Editing a nanobody against a Hymenobacter winged helix-turn-helix regulator

We started with a 112-residue nanobody, modelled with its three CDR loops and part of its framework resting against a winged helix-turn-helix transcriptional regulator from Hymenobacter.

The target sequence: MPVIPAEPTGVPVIDALAERIARRDQPRDTTDPRRFEPDRIRARIAEALRPLVPGRNSRGYGTMSHICYAFVEREASTTAQLAAAAGVQRIAAGHALGSLVRAGVLRWANVGTHRYYRLTRFGEDWLLALARCETPPAAPATGQ

The starting nanobody: EVQLVESGGGLVQAGGSLRLSCVASGITSGIHMMAWYRQPPGNERDWVATIGRLLIVYADSVKGRFTVSRDNAKNTLYLQMNSLEPEDTATYYCWDFRNKIWGQGTLVTVSS

Co-folded model of the target and the binder:
Amino acid sequence: MPVIPAEPTGVPVIDALAERIARRDQPRDTTDPRRFEPDRIRARIAEALRPLVPGRNSRGYGTMSHICYAFVEREASTTAQLAAAAGVQRIAAGHALGSLVRAGVLRWANVGTHRYYRLTRFGEDWLLALARCETPPAAPATGQ
Amino acid sequence: EVQLVESGGGLVQAGGSLRLSCVASGITSGIHMMAWYRQPPGNERDWVATIGRLLIVYADSVKGRFTVSRDNAKNTLYLQMNSLEPEDTATYYCWDFRNKIWGQGTLVTVSS
């Protein structure tokens, strides 16, 4: 049997198997105080990213979830700050940021020589719902 | 070095109120995601509330009675506790999720 990670990987068949194993003998406690800890919030973010940014591997969803999570605490961040938050090189952070902008979660503006990223209105509502263990809003349709 | 110091604990009658403070020193960018926990005598530490920029959540046992807030200019986290009951008796701790440190705690005793 392959080792099944405790955290969501972003690969649906692996995540579905891990979820089934985690609850086979123990129902989840919806009042678990750990549900608001950073690793738990990031796990929910990674799961919610699959319909918004399909076709990534688990590492990609991990990177994007760390980037999104940074905005639970920060209003705006540079690529360098977000790369550091995700523990990746700037190039990998740049690819993740492009995906999140395209998905409508983030936007950016230049301030001097630096690009600063912020949540969109959808991104804020989406991230807040996930942080609170609530159903996030659906992404707005492209061009609408 | 980041350091957390709680204060405001004491003896209070059931139905009374207290306001706890947690002052964070050594923080250069304001306080971040923080939590209150409590440890009843002889028991394990229980989560009470969490506050961040986007997030304010409470344990079911304290909803509607307790309010967490923060003053980023003073690097201070607050816990307003109303309608206190004897079961709220505990040492209250603040927790910093970023630096992964605890305060030393402040004792709250609610008498019937």

Numbering runs sequentially along each chain, not by an antibody scheme. All structures and effects were computed, and none came from experiment.

In CDR2, the binder's Arg53 and Leu54 hydrogen-bonded to the target's backbone around Val72, at the end of a helix. The binder's Trp47 and Val57 lay against target Phe36, and Phe97 against target Glu37 and Pro38, while Met33 and Arg98 met target Glu73. Each variant was compared with the parent sequence, meaning the best design up to that point.

1. We began with Leu55Glu in CDR2, where the leucine lay against the target's Ala131 and Arg132. Of the two, the parent sequence was predicted to be by far the better binder. The variant could not be placed reliably on the target. Despite the nearby arginine, this helical patch probably favored a nonpolar side chain over a charge.

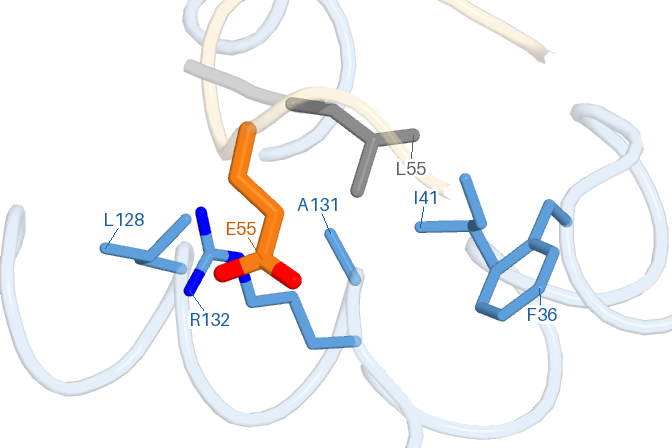
Leu55Glu overlaid on the parent's pose near Phe36, Ala131 and Arg132, with the old side chain gray, the new one orange and target residues blue. Only one of the repeated predictions is pictured each time, with dashes for its possible hydrogen bonds; only those that persist from model to model count as bonds in the text.

2. Leu54Trp replaced the neighboring leucine, which touched target Val72 and Leu127 and shared a backbone hydrogen bond with Val72. With this edit, the target was expected to find the nanobody a much looser partner. No dependable pose emerged, perhaps because the indole was too bulky for the space.

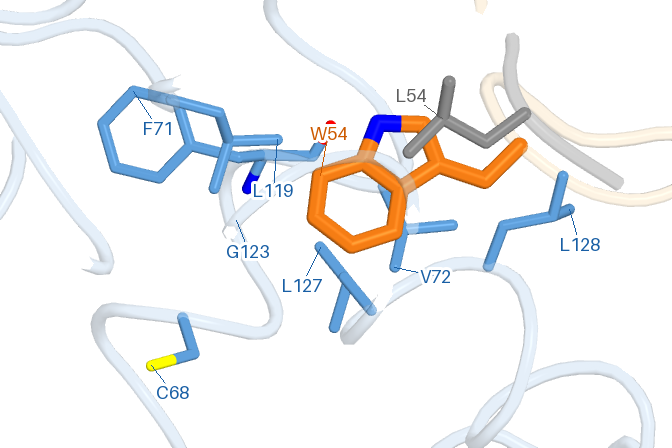
Leu54Trp overlaid on the parent's pose, with target Phe71, Val72, Leu127 and Leu128.

3. Leu54Phe put a smaller aromatic ring in place of that same leucine, beside target Val72 and Leu127. The variant was predicted to bind more weakly than the parent sequence. Its pose was also uncertain, but the milder loss suggested that shape mattered here as well as hydrophobicity.

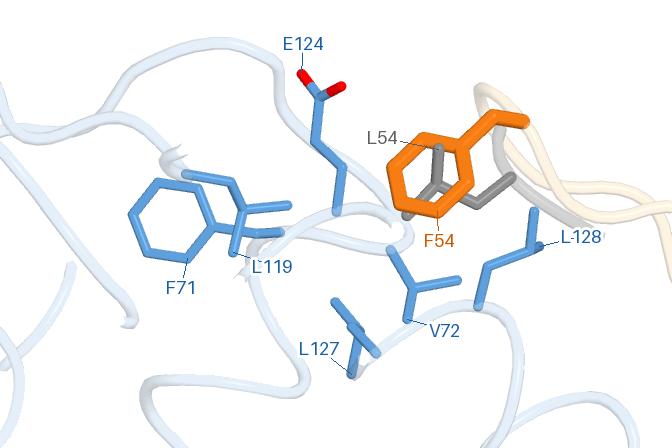
Leu54Phe with target Val72, Leu127 and Leu128.

4. Arg53Lys changed the CDR2 arginine that lay along target Glu73, Arg74 and Glu75 and hydrogen-bonded to the backbone of Phe71 and Arg74. Computed affinity fell, and the binding geometry was unresolved. Lysine kept the charge, so the likely loss was the flat guanidinium group, which can bridge backbone carbonyls.

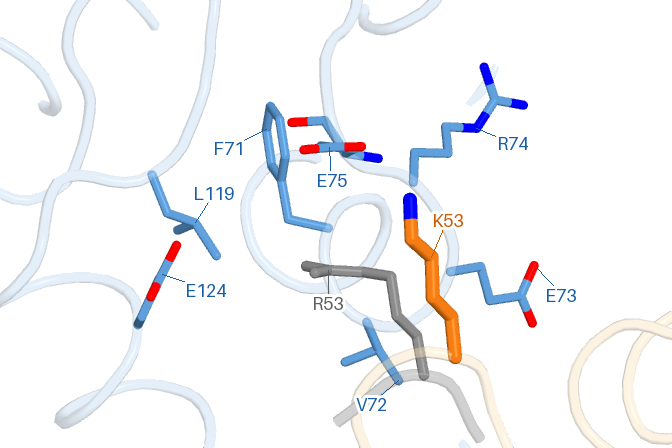
Arg53Lys beside the target stretch from Phe71 to Glu75.

5. Ser29Asp altered a CDR1 serine that had no lasting contact with the target. Between parent and variant, the better predicted binder was the variant, which became the parent sequence. The aspartate formed a salt bridge with target Arg74, and the binder's Leu55 now reached target Phe36. The new charge pair was the likeliest source of the gain.

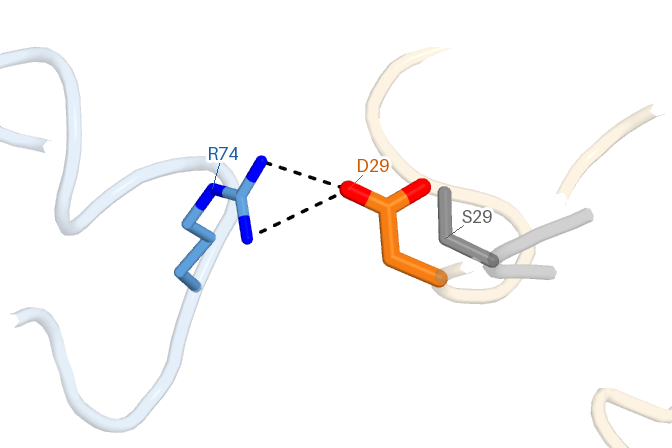
Ser29Asp with target Arg74.

6. His32Ala and Arg53Glu came together. The CDR1 histidine had rested on target Glu73, and the arginine had held the target backbone at Phe71 and Arg74. These edits made the nanobody a far looser partner in the prediction, with no trustworthy pose. Glutamate cannot donate arginine's hydrogen bonds and may have been repelled by target Glu73 and Glu75, although the two edits could not be judged separately.

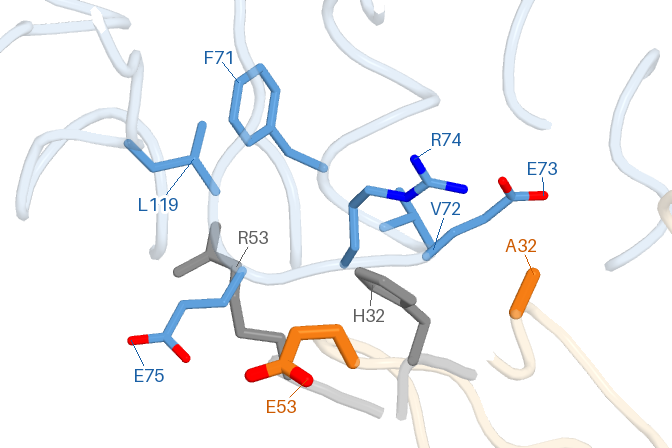
His32Ala and Arg53Glu with target Phe71 through Glu75.

7. His32Gly removed the binder side chain that leaned on target Glu73. This variant was expected to bind more strongly than the parent sequence, and it was carried forward alongside Asp29. The glycine only grazed Glu73, so the contacts did not explain the gain. Possibly a more flexible CDR1 settled more comfortably.

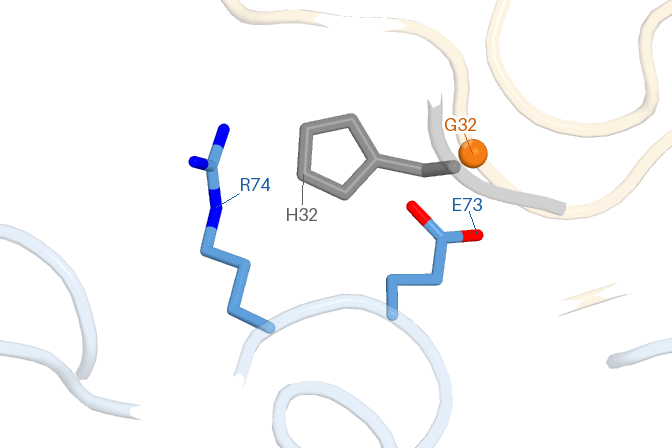
His32Gly with target Glu73 and Arg74.

8. Met33Arg was paired with Arg98His. The CDR1 methionine now lay against target Val72, while the CDR3 arginine formed a salt bridge with target Glu73, close to the like charge of Arg74. Predicted affinity fell sharply, and no convincing complex was found. A long charged side chain at 33 may have fitted poorly, and a mostly neutral histidine would be a poor partner for Glu73. Either edit could have been responsible.

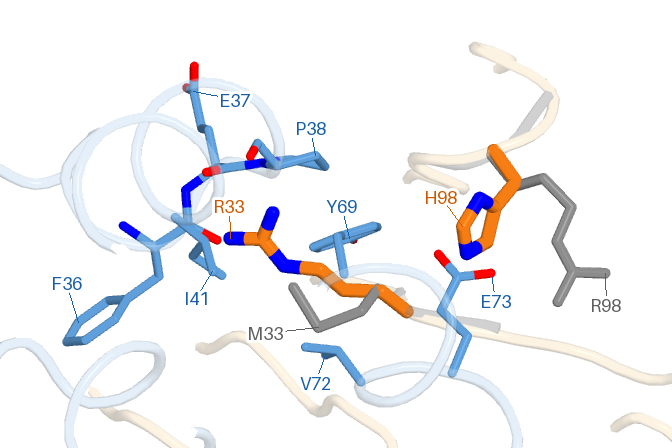
Met33Arg and Arg98His overlaid on the parent's pose, with target Tyr69, Val72 and Glu73.

9. Leu55Val and Val57Leu swapped two CDR2 residues that both touched target Phe36, with Leu55 also meeting Ala131. The parent sequence was computed to be much the better binder of the two. In a shifted pose, Leu57 lay against target Phe36 and Arg132, but Val55 only brushed Val72, Leu128 and Ala131. The binder's Trp47 lost target Pro33, and its Leu54 lost Leu127. Gains at binder positions 33 and 53 evidently did not compensate, suggesting that the placement of nonpolar bulk mattered.

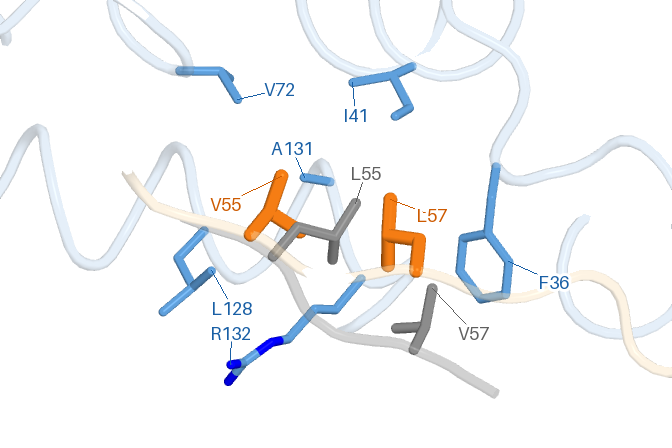
Leu55Val and Val57Leu with target Phe36, Ala131 and Arg132.

10. Leu54Val and Arg98Thr shortened the leucine nestled against target Val72, Leu127 and Leu128, and the arginine paired with target Glu73. The target was predicted to find this a much looser partner. Both new side chains made only glancing contact, and the salt bridge was gone. The nanobody moved, and its Arg53 traded a backbone partner, target Phe71, for Glu73. Lost packing and lost charge pairing could both have contributed.

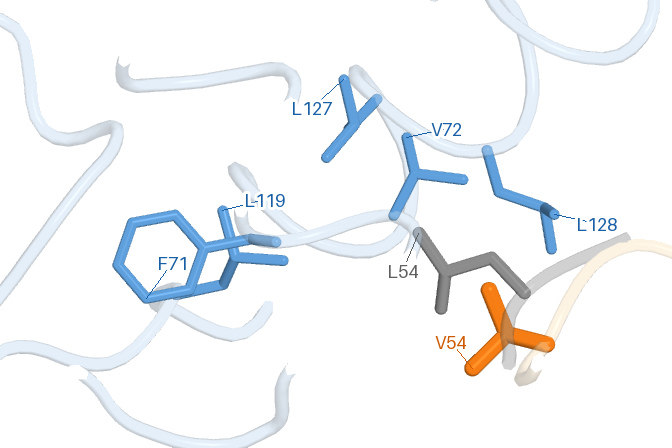
Leu54Val with target Val72, Leu127 and Leu128.

11. Met33Thr placed a short polar residue where the methionine had touched target Val72. The variant was expected to bind far more weakly than the parent sequence. Thr33 hydrogen-bonded to target Glu73 through both side chain and backbone, but the pose changed and the binder's Trp47 lost target Pro33. In this setting, the new bonds apparently did not make up for the altered fit.

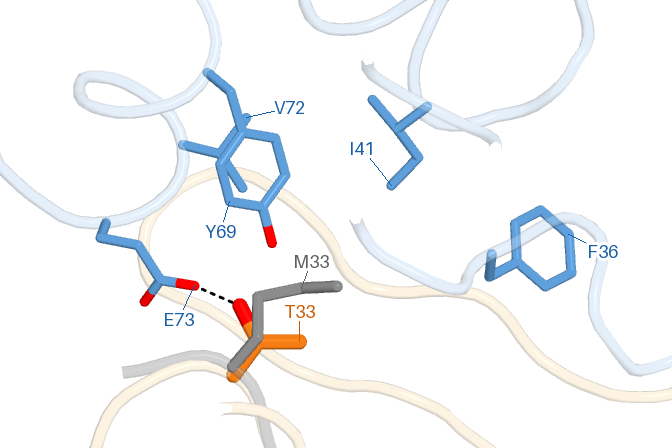
Met33Thr with target Tyr69, Val72 and Glu73.

12. Leu54Val was then made alone, at the contact with target Val72, Leu127 and Leu128. Modelled affinity dropped steeply. The valine lost Leu127 and only skimmed the other two, and as the nanobody shifted, its Arg53 stopped resting against target Arg74. This edit was thus enough for a large loss without Arg98Thr, probably because valine was too short.

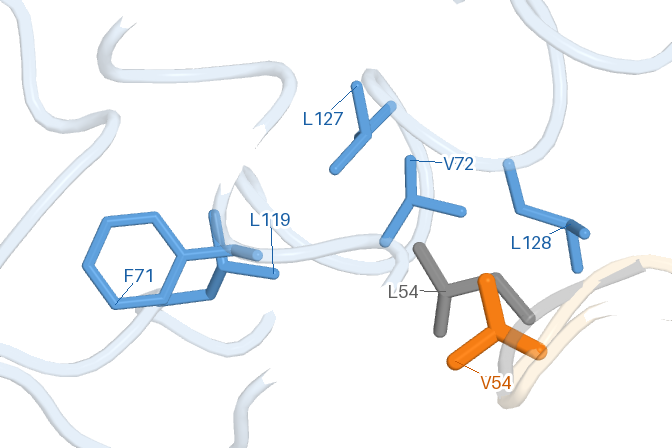
Leu54Val as a single edit, with target Phe71, Val72, Leu127 and Leu128.

13. Asp29Gln neutralized the binder residue that lay against target Arg74 and formed a salt bridge with it. Of the pair, the parent sequence was the better predicted binder. The glutamine still hydrogen-bonded to Arg74, in a changed pose. Taken with the earlier serine, this suggested that the negative charge itself was useful.

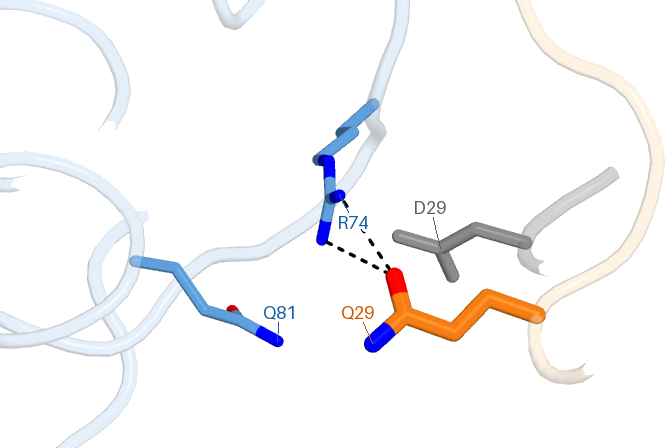
Asp29Gln with target Arg74 and Gln81.

14. Leu55Asn exchanged the leucine touching target Phe36 and Ala131 for a polar residue of similar size. Built into the nanobody, it gave a far looser partner by prediction. The pose moved, and the asparagine met Ala131 and hydrogen-bonded to its backbone, but no longer reached Phe36. As with glutamate, polarity seemed a poor substitute for leucine's nonpolar surface.

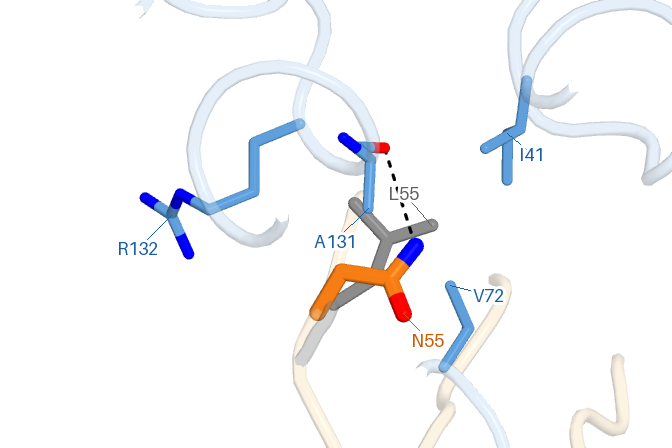
Leu55Asn with target Ala131 and Arg132, the parent overlaid on the variant's pose.

15. Leu54Gly took away the side chain that sat against target Val72, Leu127 and Leu128. The variant was computed to bind much more weakly than the parent sequence, and its position on the target was uncertain. Larger and smaller residues had now both fared worse, pointing to a hydrophobic recess suited to leucine.

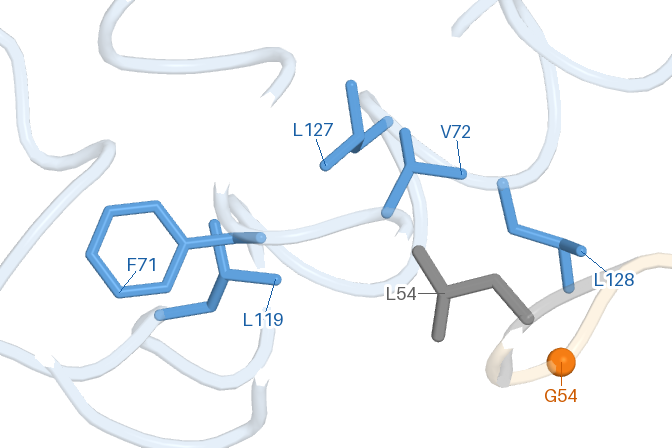
Leu54Gly overlaid on the parent's pose, with target Val72, Leu127 and Leu128.

16. Met33Thr was combined with Gly52Ala. The methionine had touched target Val72, and the CDR2 glycine had made no steady contact. Predicted affinity rose greatly, and both edits were kept. In a new pose, Thr33 lay against target Pro38 and hydrogen-bonded to Tyr69 and Glu73, while Ala52 just grazed Val72. The binder's Arg53 and Leu54 regained backbone hydrogen bonds with target Val72, and the backbone of its Asp29 bonded to target Arg74. Since Met33Thr alone had fared much worse, alanine may have steadied CDR2 in a shape that suited threonine. Gly52Ala was never tried alone.

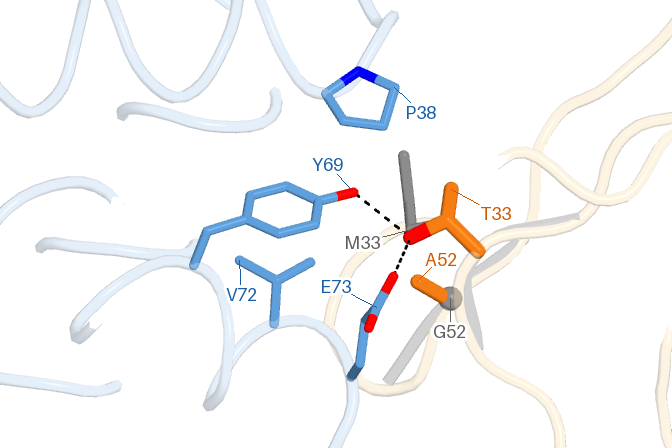
Met33Thr and Gly52Ala with target Pro38, Tyr69, Val72 and Glu73, the parent overlaid on the variant's pose.

That variant was the best overall. It carried Ser29Asp, His32Gly, Met33Thr and Gly52Ala, had a confidently modelled interface, and was predicted to bind far better than the starting design.

The final nanobody: EVQLVESGGGLVQAGGSLRLSCVASGITDGIGTMAWYRQPPGNERDWVATIARLLIVYADSVKGRFTVSRDNAKNTLYLQMNSLEPEDTATYYCWDFRNKIWGQGTLVTVSS

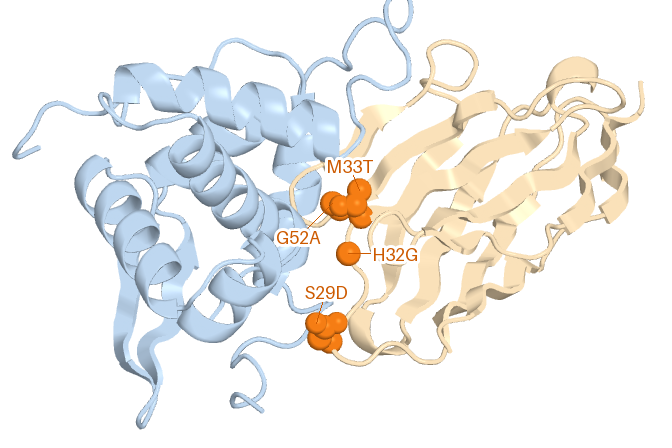
The whole final complex, with the target pale blue, the binder pale orange and the side chains that differ from the start as orange spheres.

So what did this target want? The predictions favored a binder that gripped the target stretch from Phe71 to Glu75, with Arg53 bonding to its backbone and Leu54 fitting against Val72 and Leu127. They favored leucine at binder position 55, against target Ala131. The binder's Trp47, Val57 and Phe97 covered the target's Pro33, Phe36 and Pro38, and its Arg98 paired with target Glu73, though none of these was edited alone.

In CDR1, the predictions favored glycine at 32 and aspartate at 29, near target Arg74, although that salt bridge was absent from the final pose. Threonine at 33, bonding to target Tyr69 and Glu73, was favored only with alanine at 52. They argued against lysine at 53, aromatic or shorter residues at 54, and polar residues at 55, and against assuming that a new hydrogen bond repays disturbed packing.